The target was a bacterial winged helix DNA-binding protein. Its site was mostly helical, with aromatic and aliphatic side chains interspersed with charged ones.

Target sequence: MQDRESWTTGSLVWHLSLRWRAGIDRALTPLGLTHAQYSVLAPLHTLVRAGDRPSQRELAEQTGLQPIYISKLVRALERGGFVSSERDPRDARAVRLDLTEQGHRIALRAKDIVQQLDHENTRALRGKGDHELVELHRALSALLDATDAADE

The starting design was a helical minibinder of 80 residues: SMELLRALKEEIDRIIREIDDPDEIMRAIDQAFENFMTEVERRIREADSDEEVEALKRVRLLGAALFLKITFQFILLFNQ

Computed backbone of the complex, before any changes:
């Protein structure tokens, strides 16, 4: 049995991250997705459902992922049959992203799975009216801001 | 000690640039982060002062937050 009282906060965050990601990967495997692919598919699905056909650059801006990584994930999603590309009618050199019929269906299922896992993963914090969850969000956000500032 | 975090970020940038397969990218990032944690833990064990230990603990925490950001930024925050 691990002694959690002796763990630093950093160790807790790291191990929790590994456990949550592994759970997401296992749950998405039957759909043919990794968690990394989902991190692009989900926001793309939201944008396409709203009537948008984003470029890869626009998707990189919204997701905060590096443009080169987005390009590689989009290529994997295209090979998987979930994403399609078409030329921008206003700019023949620009490519607009869309979802295939399979991509729409799989994105909906994946979003449901991830939402269910998020509820299970945070259940212990929800027994107190979500106050602890809000405080956790604030703390993690502050740490992420500090990590970003270290680049300066 | 913040140099360790900066070096980790530079390594992650290099991994993303140089590896084509996005699944291989994620595995390489995992390894880079494991190496970072191992080195920080080693320096904590070998530190000569309480101030150095506390600085290294802060670097470890910020590195863990970076890992969380890279791994979950769009899964945990984008659940709609």
């Amino acid at each position: 049995m691990q002694d959690r009282e002796s763990w630093t906060t950093g160790s807790l965050v790291w191990h929790l991250s590994l456990r949550w990601r592994a759970g997401i990967d296992r749950a998405l495997t039957p759909l043919g997705l990794t968690h990394a692919q989902y991190s692009v598919l989900a926001p793309l699905h939201t944008l396409v459902r709203a009537g948008d056909r984003p470029s890869q650059r626009e998707l990189a801006e919204q997701t905060g992922l590096q443009p080169i990584y987005i390009s590689k994930l989009v290529r994997a999603l295209e090979r998987g049959g979930f994403v399609s590309s078409e030329r921008d009618p206003r700019d023949a050199r620009a490519v607009r992203l869309d979802l295939t019929e399979q991509g729409h269906r799989i994105a909906l299922r994946a979003k449901d799975i991830v939402q269910q896992l998020d509820h299970e993963n945070t259940r212990a914090l929800r027994g107190k009216g979500d106050h602890e969850l809000v405080e956790l969000h604030r703390a993690l956000s502050a740490l992420l801001d500090a990590t970003d500032a270290a680049d300066e | 000690s913040m140099e360790l975090l900066r070096a980790l970020k530079e390594e992650i940038d290099r991994i993303i640039r140089e590896i084509d397969d996005p699944d291989e990218i994620m595995r390489a990032i995992d390894q880079a982060f494991e190496n970072f944690m191992t080195e920080v833990e080693r320096r904590i064990r070998e530190a000569d002062s309480d101030e150095e230990v506390e600085a290294l603990k802060r670097v470890r925490l910020l590195g863990a937050a970076l890992f969380l950001k890279i791994t979950f930024q769009f899964i945990l925050l984008f659940n709609q």

All structures and outcomes below were computed, and none has been tested in the laboratory.

## Round 1: F78Y

F78Y left predicted affinity about the same. In the binder's C-terminal loop, Phe78 had no stable partner, and tyrosine only grazed target Thr46, so the added hydroxyl apparently had little to act on. Binder Thr71 lost its hydrogen bond to target Arg21. The starting design remained the running best.

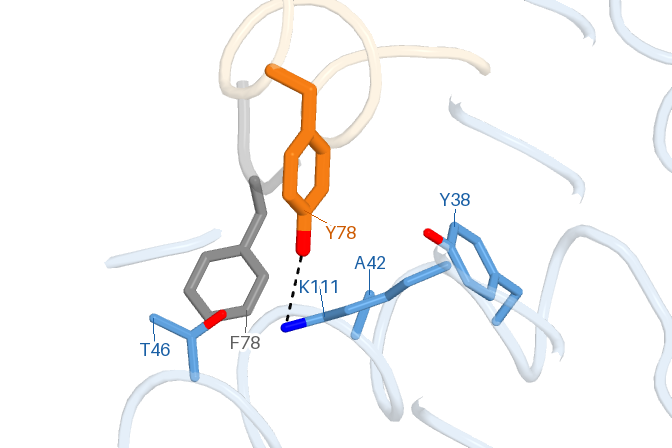
F78Y near target Tyr38, Ala42 and Thr46, with the old side chain overlaid in gray, the new one in orange and target residues in blue. These views use one predicted model apiece and draw its polar contacts as dashes; the description keeps to bonds found in a majority of the models.

## Round 2: F33V

Predicted affinity was higher with F33V, which was carried forward. Phe33, in the binder's second helix, had only brushed target Trp14, whereas valine packed against it. The compact, branched side chain probably fitted beside the indole more easily than another large ring did.

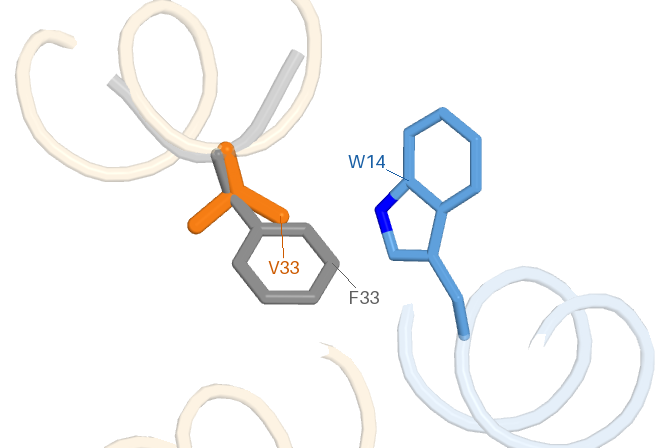
F33V beside target Trp14.

## Round 3: D13P+F74L

D13P+F74L lowered predicted affinity and was not kept. In the binder's first helix, proline gave up Asp13's hydrogen bond to target Gln66 and may also have strained the backbone. At loop position 74, packing moved from target Thr63 to Ser39. Either substitution could have caused the decline.

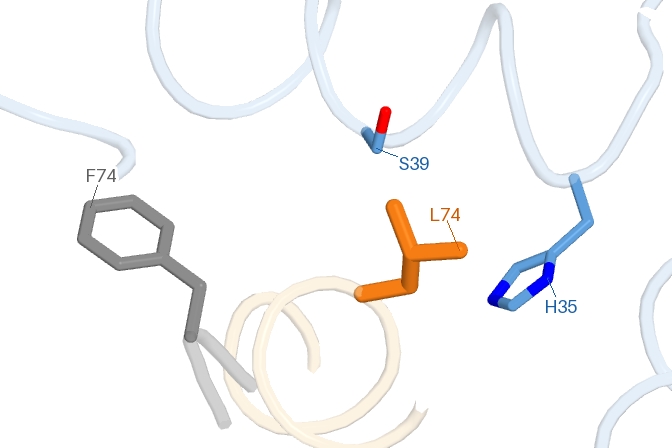
F74L, with the old side chain overlaid, near target His35 and Ser39.

## Round 4: I16D

With I16D, predicted affinity was far lower, so isoleucine stayed. Ile16, in the binder's first helix, had rested against target Gln66 and Tyr69 and made a backbone hydrogen bond to Lys72. The variant could not be placed reliably on the target, plausibly because a short, charged side chain was a poor replacement for hydrophobic packing.

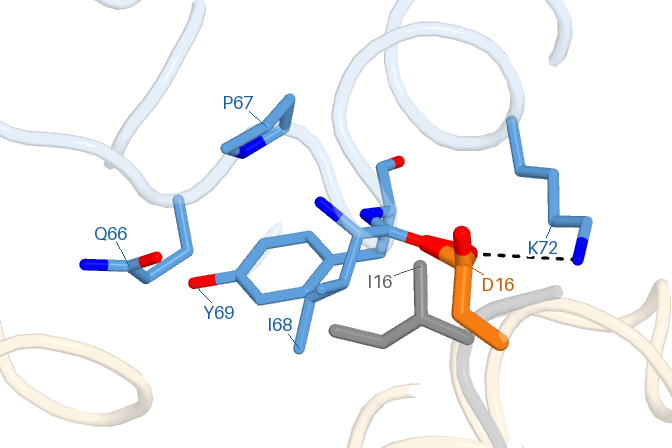
I16D with target Gln66, Tyr69 and Lys72.

## Round 5: F67V

F67V made little difference to predicted affinity and was not adopted. Phe67, in the binder's third helix, had spanned target Trp14, Ser17 and Leu18, while valine reached only Trp14. The binder shifted, loosening some packing elsewhere, but its Asp30 now lay against Trp14 and its Glu34 hydrogen-bonded to that residue, perhaps compensating.

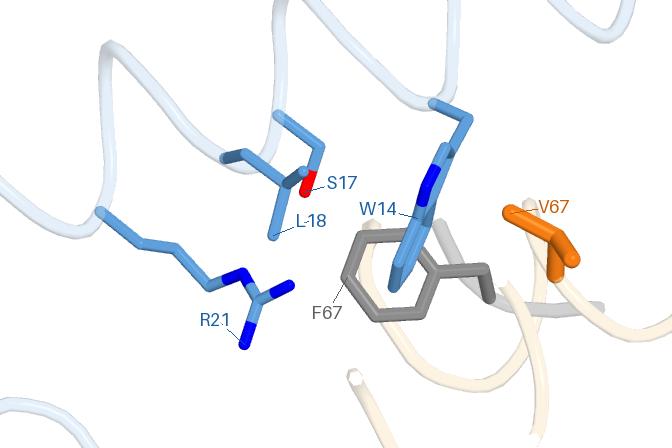
F67V facing target Trp14, Ser17 and Leu18.

## Round 6: A64N

Predicted affinity was essentially unchanged by A64N, and alanine was retained. Ala64, in the binder's third helix, had sat against target Gly10, Val13 and Trp14. The larger, polar asparagine kept only Gly10, and binder Arg60 lost its hydrogen bond to target Thr8. The contacts did not explain why these losses were tolerated.

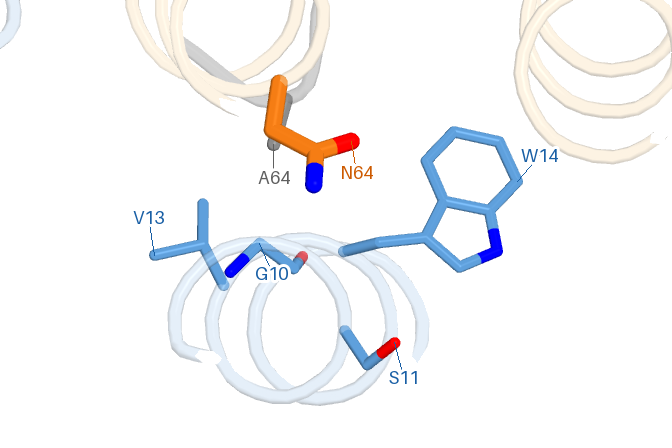
A64N beside target Gly10, Val13 and Trp14.

## Round 7: K69A

K69A gave lower predicted affinity and was dropped. From the binder's third helix, Lys69 had packed against target Leu144 and formed a salt bridge with Asp148. Alanine did neither, suggesting that this position benefited from a long aliphatic chain ending in a positive charge.

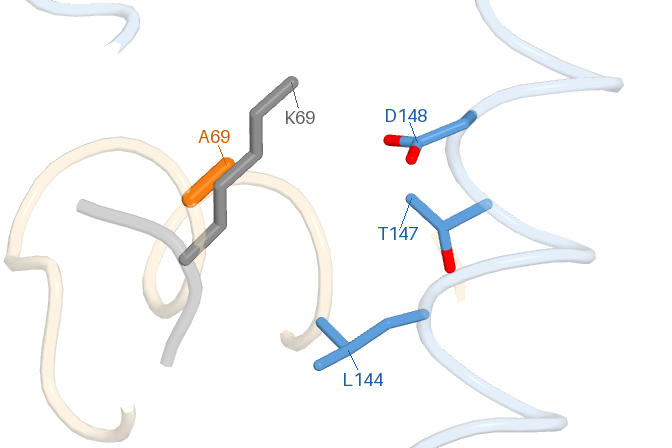
K69A opposite target Leu144, Thr147 and Asp148.

## Round 8: F67L

After F67L, predicted affinity was similar, and the running best stood. Like valine, leucine held target Trp14 but released Ser17 and Leu18. The pose shifted again: binder Asp30 moved against target Trp14 and Leu18, while binder Lys9 lost its salt bridge to target Asp151. Gains and losses appeared to balance.

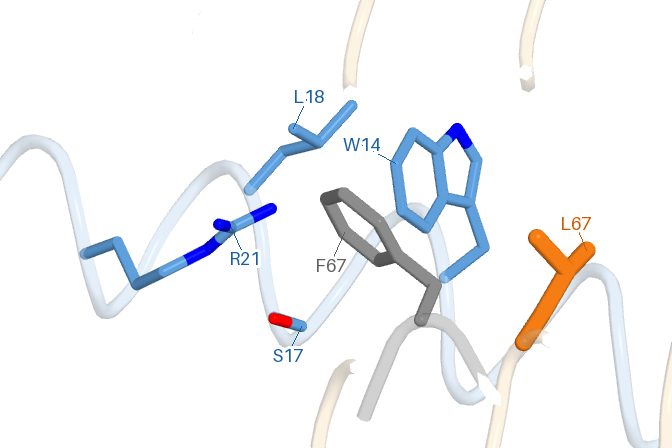
F67L with target Trp14, Ser17 and Leu18.

## Round 9: P22I

P22I made predicted affinity much lower, and proline was kept. Pro22, early in the binder's second helix, had nestled against target Lys72 and Leu73. With isoleucine, no dependable binding pose emerged. Proline's rigid ring may have both shaped the start of the helix and fitted a space unsuited to a branched side chain.

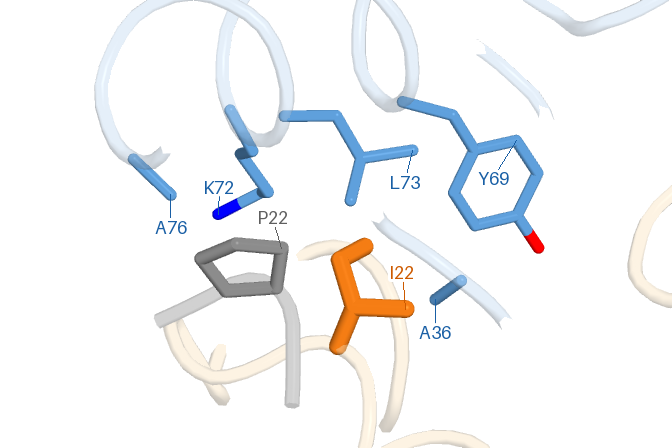
P22I near target Tyr69, Lys72 and Leu73.

## Round 10: D30F

D30F had no clear effect on predicted affinity and was set aside. In the binder's second helix, Asp30's salt bridge to target Arg21 gave way to phenylalanine packing on the same residue, while binder Met26 and Phe72 lost contact with it. Arginine can pair with either carboxylates or aromatic rings, which may explain the even trade.

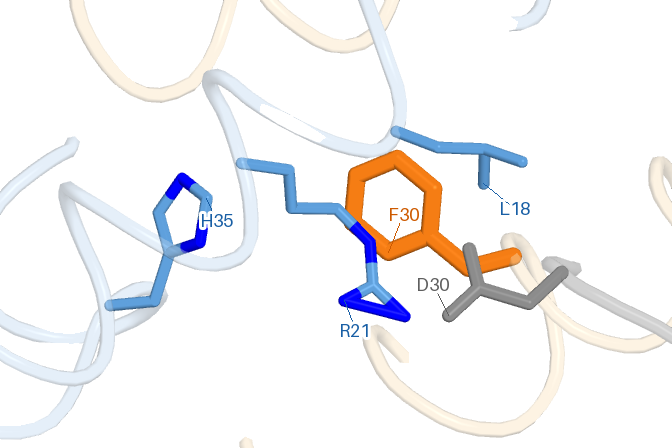
D30F beside target Leu18, Arg21 and His35.

## Round 11: L68F

L68F produced higher predicted affinity and joined F33V in the running best. Leu68, in the binder's third helix, had contacted target Val13 and Leu144. Phenylalanine kept Val13 and reached Leu140 in place of Leu144. The broader ring probably filled this hydrophobic patch more fully, although binder Ile75 parted from target Tyr38.

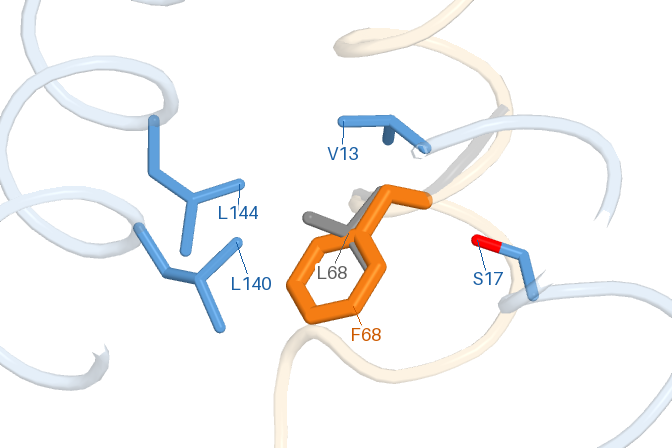
L68F among target Val13, Leu140 and Leu144.

## Round 12: F67W+I70Y

Predicted affinity was far lower for F67W+I70Y, and neither substitution was retained. In the binder's third helix, Trp67 kept target Trp14 and Ser17 but lost Leu18. Binder Tyr70 packed against target Gln66, where isoleucine had only skimmed Leu65. The binder shifted, separating its Val33, Leu61 and Ala64 from target Trp14, Leu143 and Val13, respectively. Added bulk may have displaced it, but the two effects could not be separated.

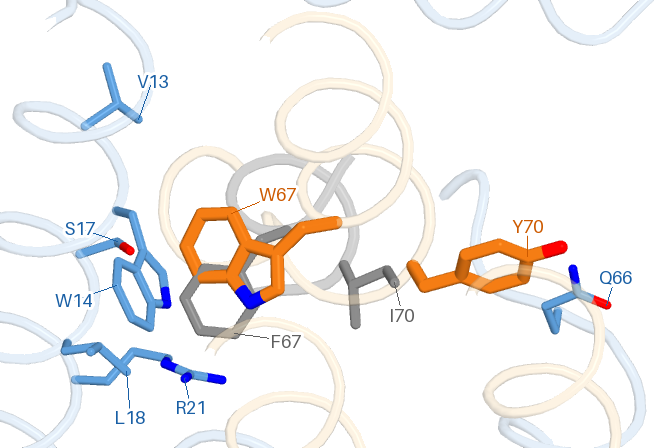
F67W+I70Y with target Trp14, Ser17, Leu18 and Gln66.

## Round 13: Q73E+Q80D

Q73E+Q80D resulted in lower predicted affinity and was discarded. In the binder's C-terminal loop, position 73 lost its faint contact with target Thr63 and Gly64, and position 80 had no persistent partner before or after. These small changes did not explain the result, though the added negative charge may have contributed.

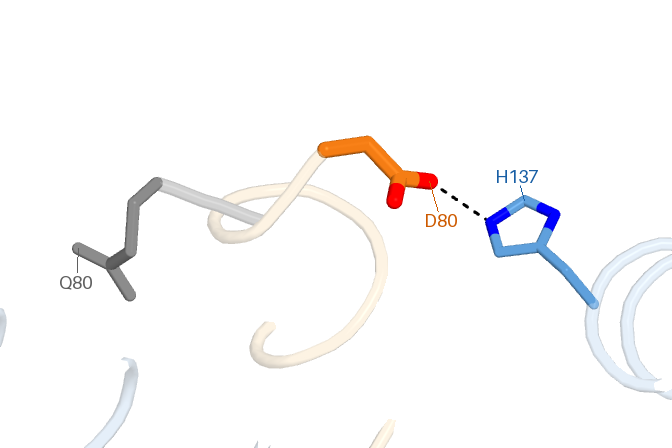
Q80D, with the old side chain overlaid, near target His137.

## Round 14: R60Q

With R60Q, predicted affinity was far higher, giving a new running best. Arg60, in the binder's third helix, had simply leaned on target Thr8. Glutamine hydrogen-bonded to Thr8 and packed against Gly10, and binder Lys57 also reached Thr8. A shorter, neutral side chain probably let the helix settle more closely here.

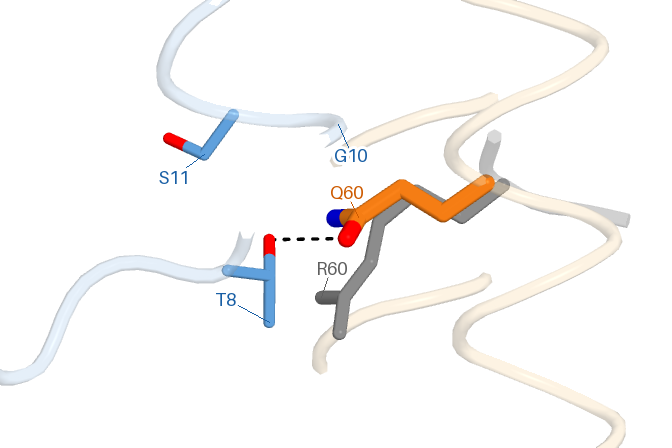
R60Q beside target Thr8, Gly10 and Ser11.

## Round 15: T71L

T71L led to much lower predicted affinity, leaving the running best unchanged. At the end of the binder's third helix, leucine contacted target Arg21 and His35 just as threonine had. Elsewhere, despite some new contacts, binder Gln60 lost target Gly10, and binder Glu34 and Ala64 lost target Trp14. In this setting, the larger side chain may have disturbed the wider fit.

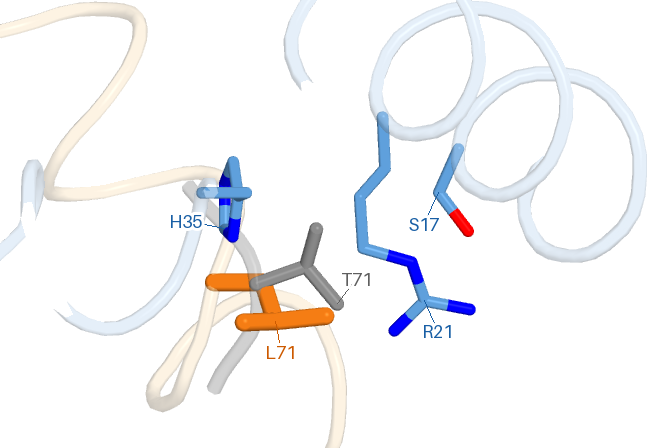
T71L with target Ser17, Arg21 and His35.

## Round 16: T71L+F74G

Predicted affinity was higher with T71L+F74G, and both were carried forward. Binder Leu71 kept target Arg21 and His35, adding packing against Ser17 and a backbone hydrogen bond to His35. Binder Phe74 had packed against target Ser39, whereas glycine only brushed Ser39, Pro43 and Thr63.

Only F74G distinguished this variant from the previous one, so removing the ring, or freeing the loop backbone, apparently made room for leucine. Glycine's effect without Leu71 was not tested.

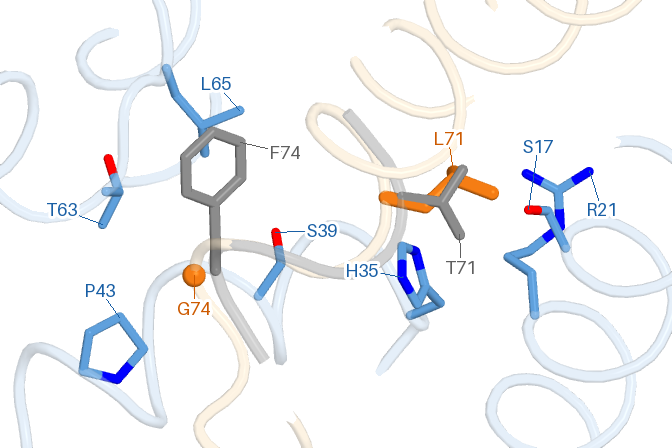
T71L+F74G near target Ser17, Arg21, His35 and Ser39.

## Round 17: F67Y

F67Y left predicted affinity roughly level and was not taken up. Tyrosine covered target Trp14, Ser17 and Leu18 as phenylalanine had, so the hydroxyl seemed to add little. New contacts from binder Asp23 to target Thr34 and from binder Met26 to target Tyr69 brought no evident benefit.

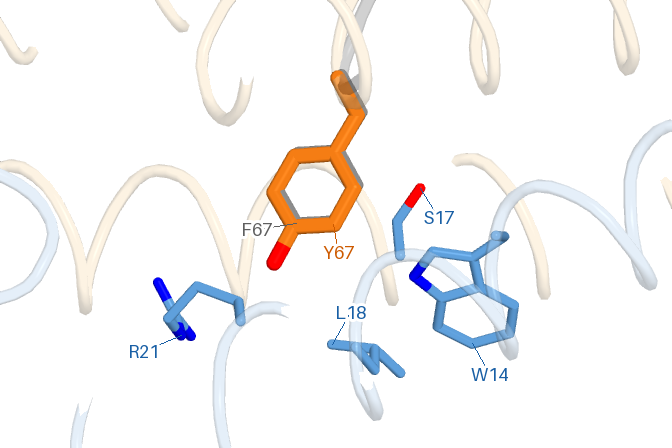
F67Y facing target Trp14, Ser17 and Leu18.

## Round 18: K9F

K9F yielded far lower predicted affinity and was rejected. Lys9, in the binder's first helix, had formed a salt bridge with target Asp151, while phenylalanine found no lasting partner. That bridge had also disappeared in round 8 without a net penalty, so other changes probably contributed, such as the lost backbone hydrogen bond between binder Arg17 and target Lys72.

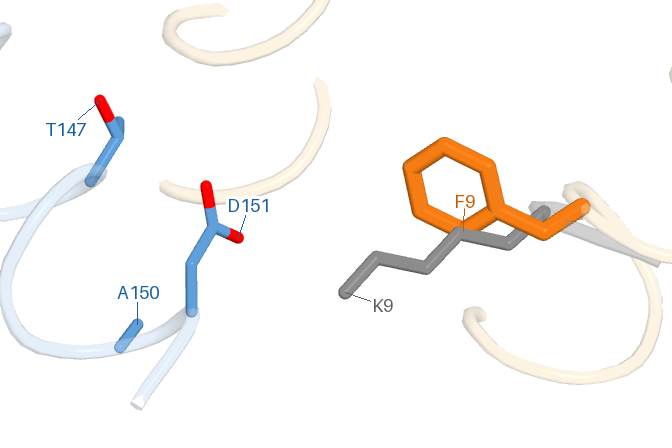
K9F opposite target Thr147, Ala150 and Asp151.

## The final design and what the predictions favored

The best design came from round 16 and carried F33V+R60Q+L68F+T71L+F74G. Its predicted affinity was far higher than that of the starting design, and its interface was modelled with confidence.

Final sequence: SMELLRALKEEIDRIIREIDDPDEIMRAIDQAVENFMTEVERRIREADSDEEVEALKRVQLLGAALFFKILFQGILLFNQ

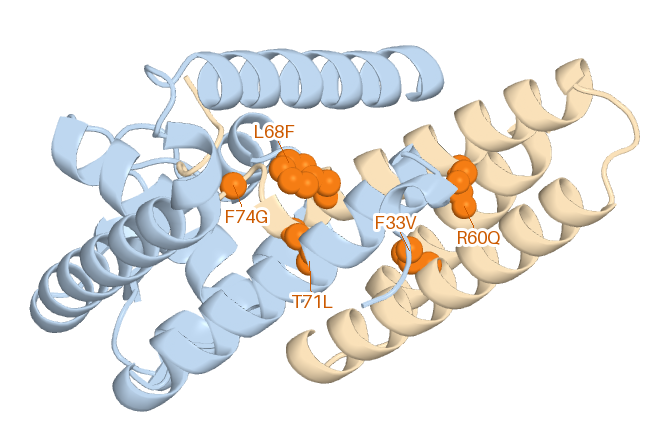
The final complex, with the target in pale blue, the binder in pale orange and side chains that differ from the start as orange spheres.

The predictions favored hydrophobic side chains sized to their surroundings: a compact binder Val33 against target Trp14, and an aromatic binder Phe68, which finally lay against target Trp20 and Leu140. Binder Ile16 and Pro22 supported the patch around target Tyr69 and Lys72. Leucine at binder position 71, facing target Arg21 and His35, was favored only alongside glycine at 74.

Among polar residues, the predictions preferred a neutral hydrogen-bonding glutamine at binder position 60 for target Thr8, and lysines at binder positions 9 and 69 opposite target Asp151 and Asp148. Binder position 67 accepted valine, leucine or tyrosine, and positions 30, 64 and 78 tolerated the one alternative tried at each.

The predictions argued against replacing those lysines with the nonpolar residues tried, putting aspartate at 16 or isoleucine at 22, and placing Leu71 beside Phe74. D13P+F74L, the bulky F67W+I70Y and the acidic Q73E+Q80D were also disfavored, though only tested as pairs.